Student: The target is bS6, a protein of the bacterial small ribosomal subunit. Its sequence is: MKTYDLLVILDLAGKEESLPEVLAIVENEVKSIGGRVLRTQKMDRKKFEYVAGPLESGFYANLTCQLPPEEIGKLRGKLELCAPVYRHLLVAAATEGEEKSRAKASQAAAAAEASL

The starting design, a 71-residue minibinder, is: GELELEDLTISGPKLEVKDGRVSAPFTVRFGDKRYLVDMSFPVPSDNKEENRETFYRDLIEDIEIVLFLNN

Structure prediction before any mutation:
């Protein structure tokens, strides 16, 4: 288990009253991969500088979670299928070794895919 | 590649689009602290440089929000 901050940017469809329901969905996705939500911080609506679609602003919330590191790929996939989640970031503190290990794995994956 | 803006250094793979989104693992340095950042954002616009710049500005701002909120 490792501690993560999950920042979600939510499309509430103009109905801020749906925030508790949307956050419950996100929390259940965290739990579905064996995670535990330690704290949820409701923030505020913020306008995007980069607008790639119809949504021009989103509601920001941060979930402090304990997650199995091996399951973060599954969580990402689940959140990408979660309609009210417009975008998300998962952030964790890292050692130099973890930083280097990630960089090496990412390069190896890109190289393997290019070889097909 | 590597992107350096303000007090942050962001390092990660070339951004690739899949299923209308960019999903990328980054490493971030802020001072002497290091972070792993996994993001999933809607597709950046075409090859216009200003669209890439605003995408990265939003990414950096979101990272700073998390770092400030919990540090």
């Amino acid at each position: 288990m490792k501690t993560y901050d999950l920042l979600v940017i939510l499309d509430l469809a103009g109905k801020e009253e749906s925030l508790p329901e949307v956050l419950a969905i996100v929390e259940n996705e965290v739990k579905s991969i064996g995670g535990r939500v330690l704290r949820t911080q409701k923030m505020d609506r913020k306008k995007f500088e980069y607008v790639a679609g119809p949504l021009e602003s989103g509601f920001y919330a941060n979930l402090t979670c304990q997650l199995p590191p091996e399951e973060i790929g599954k969580l990402r996939g689940k959140l990408e299928l979660c309609a009210p989640v417009y975008r998300h970031l998962l952030v964790a503190a890292a050692t130099e070794g973890e930083e280097k290990s990630r960089a090496k794995a990412s390069q190896a994956a890109a190289a393997a895919e290019a070889s097909l | 590649g590597e992107l350096e803006l303000e007090d942050l250094t962001i390092s990660g793979p070339k951004l690739e689009v899949k299923d209308g989104r960019v999903s990328a693992p980054f490493t971030v340095r802020f001072g002497d602290k290091r972070y792993l950042v996994d993001m999933s954002f809607p597709v950046p616009s075409d090859n216009k440089e200003e669209n890439r710049e605003t995408f990265y500005r939003d990414l950096i701002e979101d990272i700073e929000i998390v770092l400030f909120l919990n540090n």

Where does it sit?

Tutor: Every structure and outcome here is computed, not measured. The binder's third strand pairs with the target's backbone from H88 to A94, its second strand lies by target E80, E99 and R102, and its helix covers the target's sheet around L7 and Y60.

Student: Binder R34, in the third strand, forms a salt bridge with target E99. In the helix, D62 pairs with target R87, and I63 grazes target L89. Estimate whether R34F+D62E+I63L improves, impairs, or maintains predicted binding.

Tutor: It likely impairs it greatly, so we keep the starting design. The mutant cannot be placed reliably on the target, leaving no contacts to show which change is responsible.

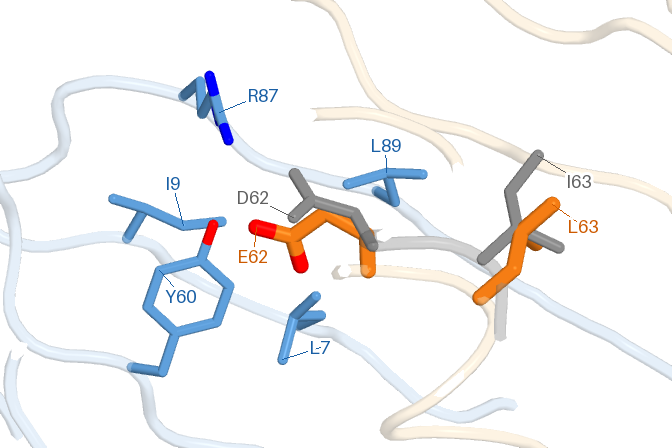
D62E and I63L are overlaid on the earlier pose near target Y60, R87 and L89, with old side chains gray, new ones orange and target residues blue. In every panel, a dashed line is a polar contact in that particular model; the discussion ignores those that don't recur across predictions.

Student: Binder V43, in a loop, hydrogen-bonds through its backbone to target Y50, while helix residue L69 rests against target Q41, M43 and N62. Is V43I+L69A deleterious to binding?

Tutor: Yes, it is predicted to be severely deleterious. No trustworthy arrangement emerges, so the cause stays open.

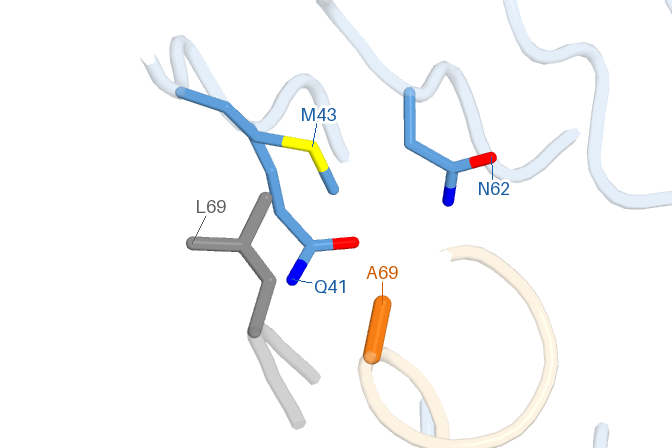
L69A is shown beside target Q41, M43 and N62.

Student: Binder G12, in a loop, and E64, in the helix, have no lasting target contact, unlike L69. What's the verdict on G12D+E64K+L69A?

Tutor: Favourable: predicted binding improves, making this the running best. A69 only brushes target Q41 and M43, D12 sits near the like-charged target E113, and K64 finds no partner. Binder F41 and P42 gain contacts with target Y50, which may help. No single change earns the credit, but leucine at 69 is evidently dispensable here.

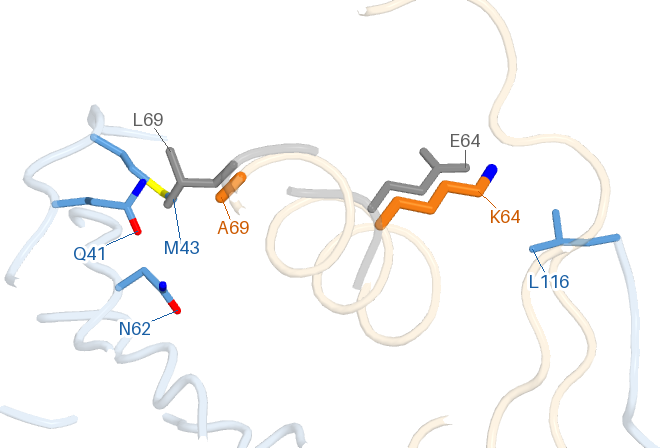
L69A and E64K appear with target Q41, M43, N62 and L116.

Student: Binder F41, in the third strand, touches target Y50, R87 and L89. Would F41M be expected to bind less well than the running best?

Tutor: Yes, weaker binding is predicted. Methionine loses target L89, and binder P42 loses its contacts with target Y50 and A52. The rigid ring probably fills this space better.

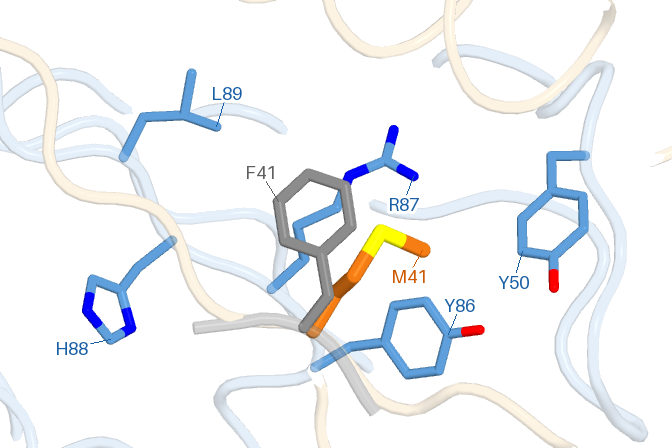
F41M is shown among target Y50, R87 and L89.

Student: In the binder's strands, P25 leans on target R102 and S40 hydrogen-bonds to target E80. Does P25F+S40A retain less predicted affinity than the running best?

Tutor: Yes, it is predicted to retain less. F25 only skims target R76 and R102. A40 keeps its backbone pairing with target H88 but has no hydroxyl for E80. Either loss could matter.

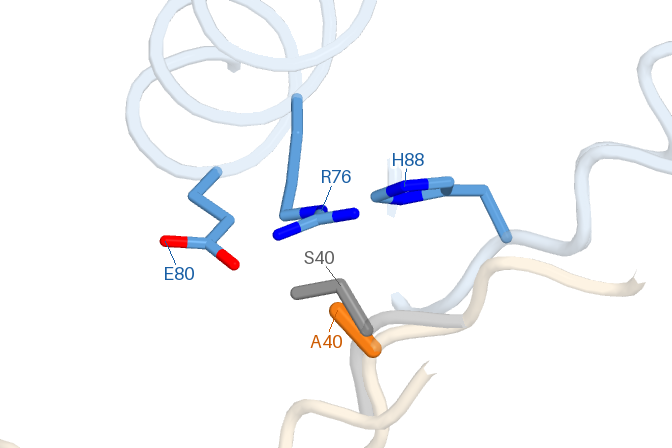
S40A appears beside target R76, E80 and H88.

Student: Binder R21, in the second strand, lies against target E80 and hydrogen-bonds to the backbone of target Y86. Does R21Q improve, impair, or maintain modelled binding?

Tutor: It likely impairs it greatly. Glutamine holds no stable contact, and binder F26 and T27 lose target R102. Arginine's reach and charge probably help anchor the whole strand.

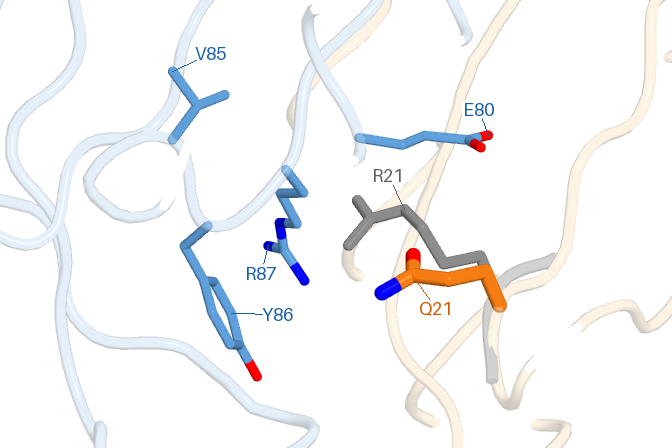
R21Q is shown with target E80, V85, Y86 and R87.

Student: In the third strand, binder L36 touches target A94, E98 and R102, and D38 forms a salt bridge with that arginine. Binder D12 remains near target E113. Is D12E+L36Y+D38L deleterious?

Tutor: Yes, strongly so in the prediction. Backbone pairing survives and Y36 hydrogen-bonds to target R102, but L38 rests on target R76, and E12 has no partner. Losing the salt bridge is a plausible cause, though it isn't isolated.

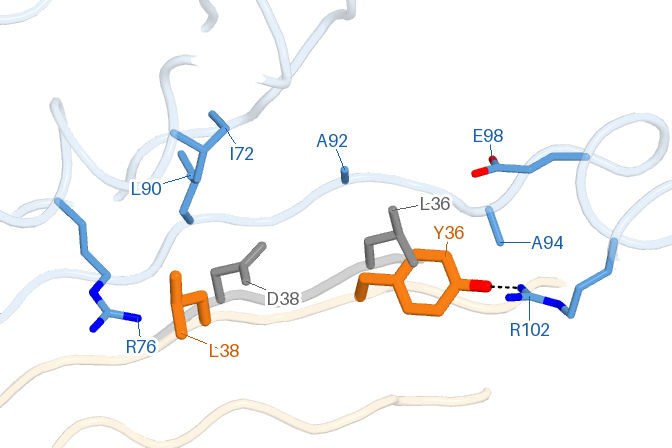
L36Y and D38L appear near target R76, L90, A94 and R102.

Student: Binder F26, in the second strand, hydrogen-bonds through its backbone to target R102. What's the verdict on F26Y?

Tutor: Unfavourable, with weaker predicted binding. Y26 hardly reaches that arginine. Since the lost bond uses the backbone, the added hydroxyl may act indirectly by shifting the strand.

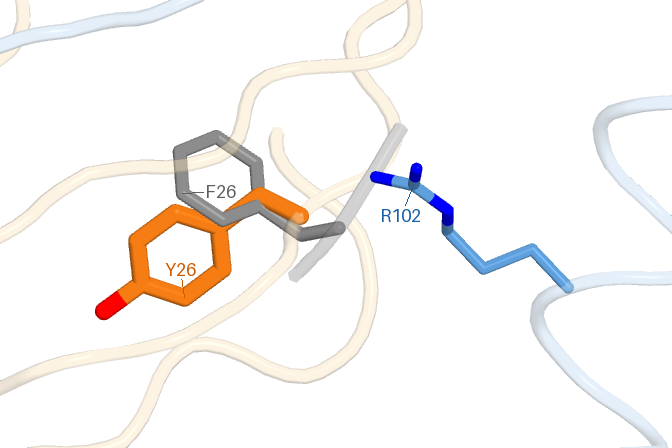
F26Y is shown next to target R102.

Student: Besides pairing with target R87, binder D62 touches target L7 and L89 and hydrogen-bonds to target Y60. Would D62K be expected to bind less well?

Tutor: Yes, far weaker binding is predicted. Lysine still bonds to target Y60 and reaches I9, but the salt bridge disappears, and binder R21 loses its hold too. A positive charge beside target R87 is probably repelled.

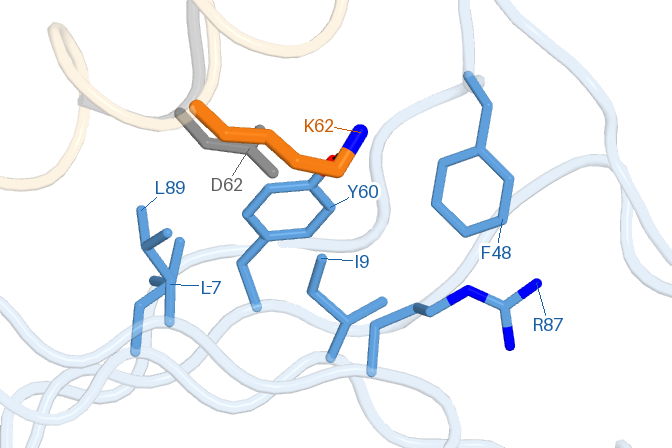
D62K appears among target I9, Y60, R87 and L89.

Student: Binder E6 sits in a loop without steady contact. Does E6Y retain less computed affinity than the running best?

Tutor: No, it is predicted to retain about the same. Tyrosine doesn't engage the target either, which probably explains it. The change isn't kept.

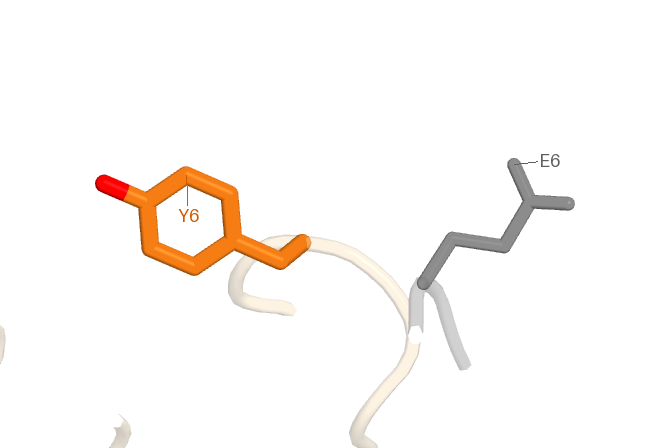
E6Y is shown with no target residue close enough to draw.

Student: Back at binder D62, the partner of target R87, estimate what D62E alone does to predicted binding.

Tutor: It likely maintains it, and D62 stays. Glutamate preserves the salt bridge and the bond to target Y60, and also touches target I9. Charge seems to matter more than length. This hints that the earlier R34F+D62E+I63L mutant suffers from its other changes, or from the combination.

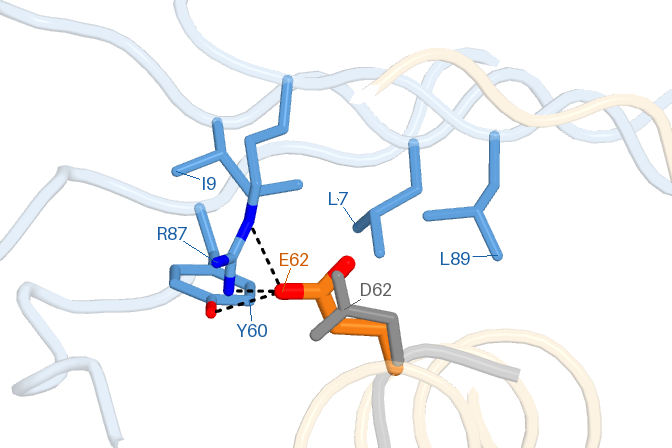
D62E appears among target L7, I9, Y60 and R87.

Student: In the binder's helix, N51 grazes target Y50 and N70 hydrogen-bonds to target D5. Is N51D+N70L deleterious?

Tutor: Yes, it is computed to be deleterious. D51 settles against target Y50, while binder F41 and P42 lose that tyrosine. L70 touches target D5 but cannot hydrogen-bond to it with its side chain. Either end of the helix could be responsible.

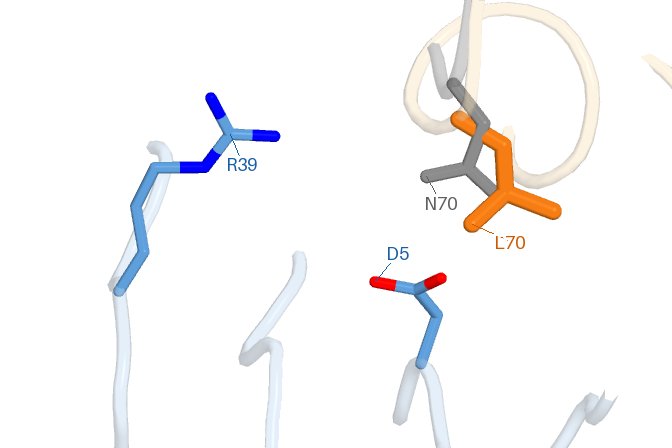
N70L is shown beside target D5 and R39.

Student: In the binder's loop, V43 now only brushes target Y50 and A52, while P44 rests on both. What's the verdict on V43K+P44H?

Tutor: Favourable: modelled binding improves, and both changes join the running best. K43 has no lasting contact, whereas H44 lies against target A52 and G53 and hydrogen-bonds to target Y86. A ring that can both pack and bond may suit this spot, although histidine isn't tested alone.

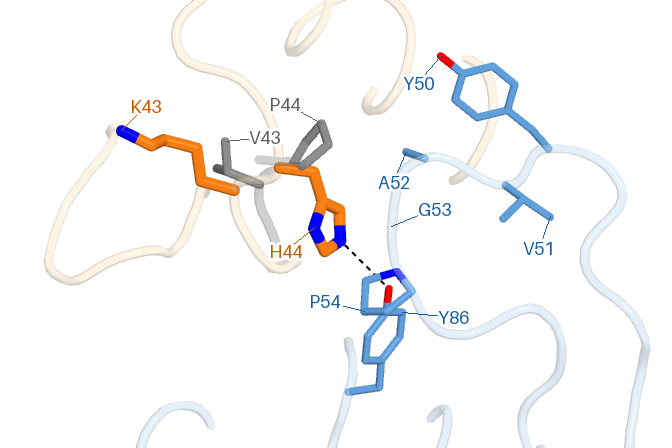
P44H and V43K appear near target Y50, A52, G53 and Y86.

Student: Binder F26, T27 and D38 all engage target R102, and T27 also touches target E99. Is F26L+T27N+D38N predicted to bind less well?

Tutor: Yes, weaker binding is expected. L26 keeps its backbone bond, and N27 adds a bond to the backbone of target E99. N38 offers target R102 a hydrogen bond in place of a salt bridge, so lost charge may contribute.

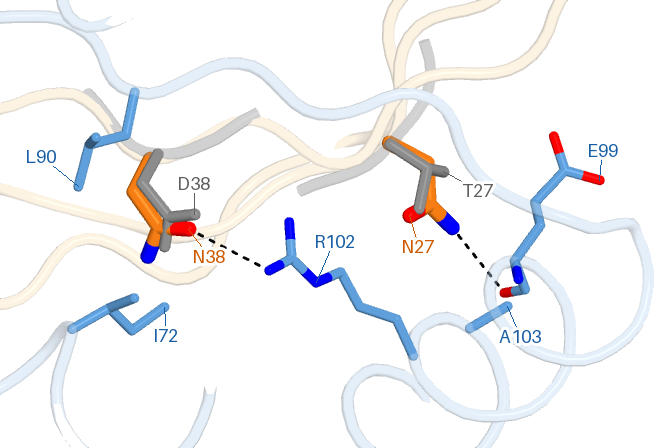
D38N and T27N are shown with target L90, E99 and R102.

Student: Binder T27 and L36 both touch target R102, while helix residue V66 covers target D5, L7 and V91. Does T27G+L36P+V66F retain less modelled affinity?

Tutor: Yes, far less is predicted. G27 loses contact, P36 keeps only target A92, and F66 loses target L7. Glycine and proline generally suit strands poorly and may distort this sheet, but their effects can't be separated from that of V66F.

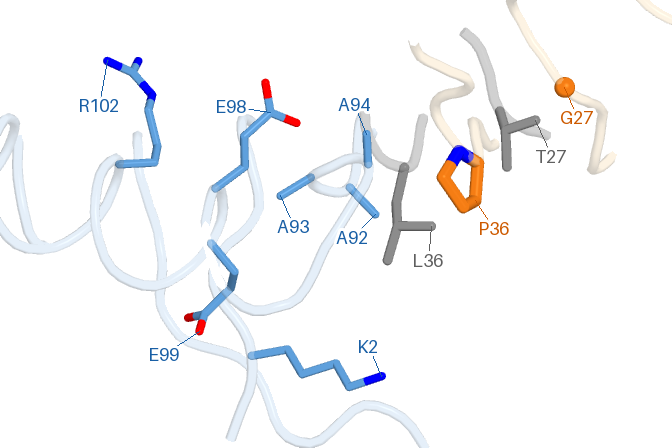
L36P and T27G appear near target A92, A94, E99 and R102.

Student: Binder V37, in the third strand, touches target L89 and bonds through its backbone to target R102. T27 still meets target E99 and R102. Estimate whether T27N+V37A improves, impairs, or maintains predicted binding.

Tutor: It likely impairs it. N27 bonds to the backbone of target E99 but leaves R102, and A37 keeps its backbone bond but loses target L89. Reduced packing at either position may outweigh the new bond.

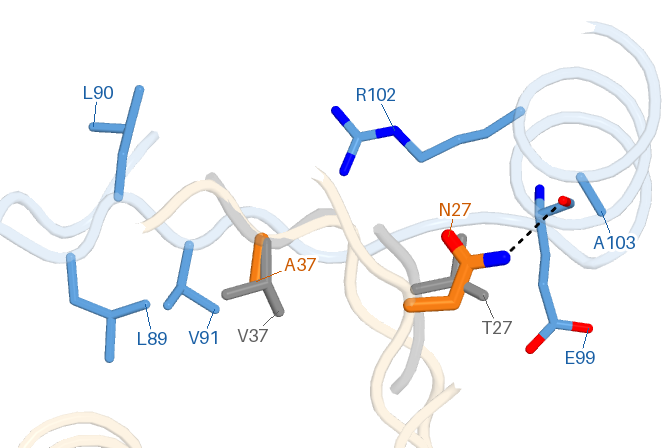
V37A and T27N are shown with target L89, E99 and R102.

Student: Binder I63, in the helix, now rests on target L89. Is I63F deleterious to binding?

Tutor: No, it is predicted to be advantageous, and becomes the running best. F63 spans target L89 and V91, and binder A69 gains contacts with target Q41 and N62, although binder D62 loses its bond to target Y60. The larger ring probably covers this hydrophobic patch more fully.

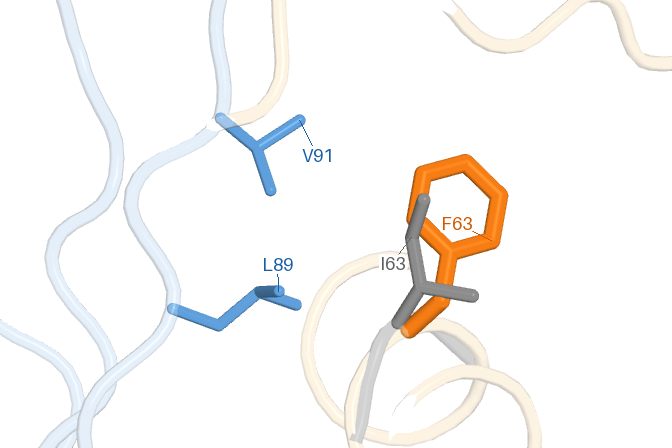
I63F appears beside target L89 and V91.

Student: In the binder's strands, S23 lightly brushes target R76 and E80, and M39 lies on target L89. What's the verdict on S23T+M39L?

Tutor: Unfavourable, with much weaker predicted binding. T23 touches target R76 and hydrogen-bonds to E80, while L39 meets target R87 and L89. Binder E61 loses a salt bridge with target R87, but the contacts don't readily explain so large a drop.

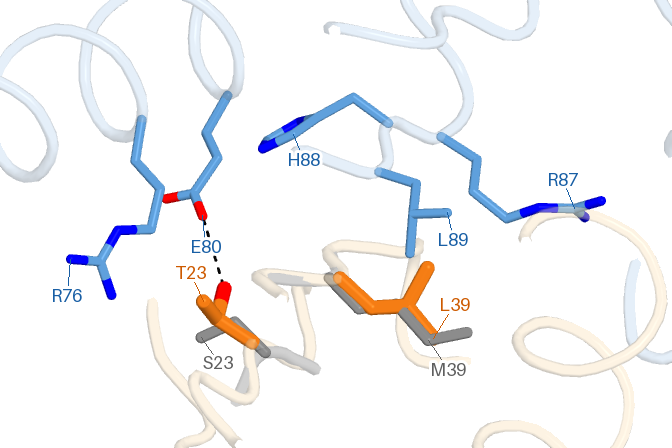
M39L and S23T are shown near target R76, E80, R87 and L89.

Student: Which design is best overall?

Tutor: The one carrying G12D+V43K+P44H+I63F+E64K+L69A. It is predicted to bind far better than the start, with a confidently modelled interface in which binder K64 now pairs with target E49. Its sequence is: GELELEDLTISDPKLEVKDGRVSAPFTVRFGDKRYLVDMSFPKHSDNKEENRETFYRDLIEDFKIVLFANN

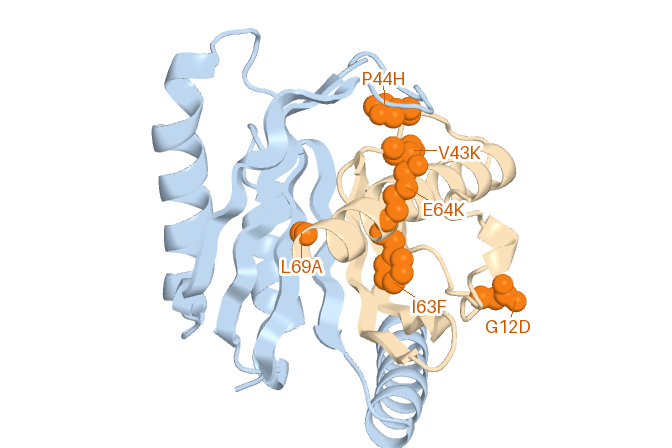
The whole final complex shows the target in pale blue and the binder in pale orange, with side chains that differ from the start as orange spheres.

Student: So what does this target want from a binder?

Tutor: The predictions favour a strand, binder positions 34 to 40, paired with the target's backbone and flanked by matching charges. That means arginine at 21 near target E80 and Y86, either acidic residue at 62 for target R87, and probably aspartate at 38 for target R102. They favour phenylalanine at binder positions 26, 41 and 63, the last covering target L89 and V91. Histidine at 44 looks useful, though it arrives with another change.

They disfavour a positive charge at 62, glutamine at 21, tyrosine at 26 and methionine at 41. Less certainly, because the evidence comes from combined changes, they argue against putting glycine or proline into the contacting strands, or removing the hydrogen-bonding side chains at 40 and 70.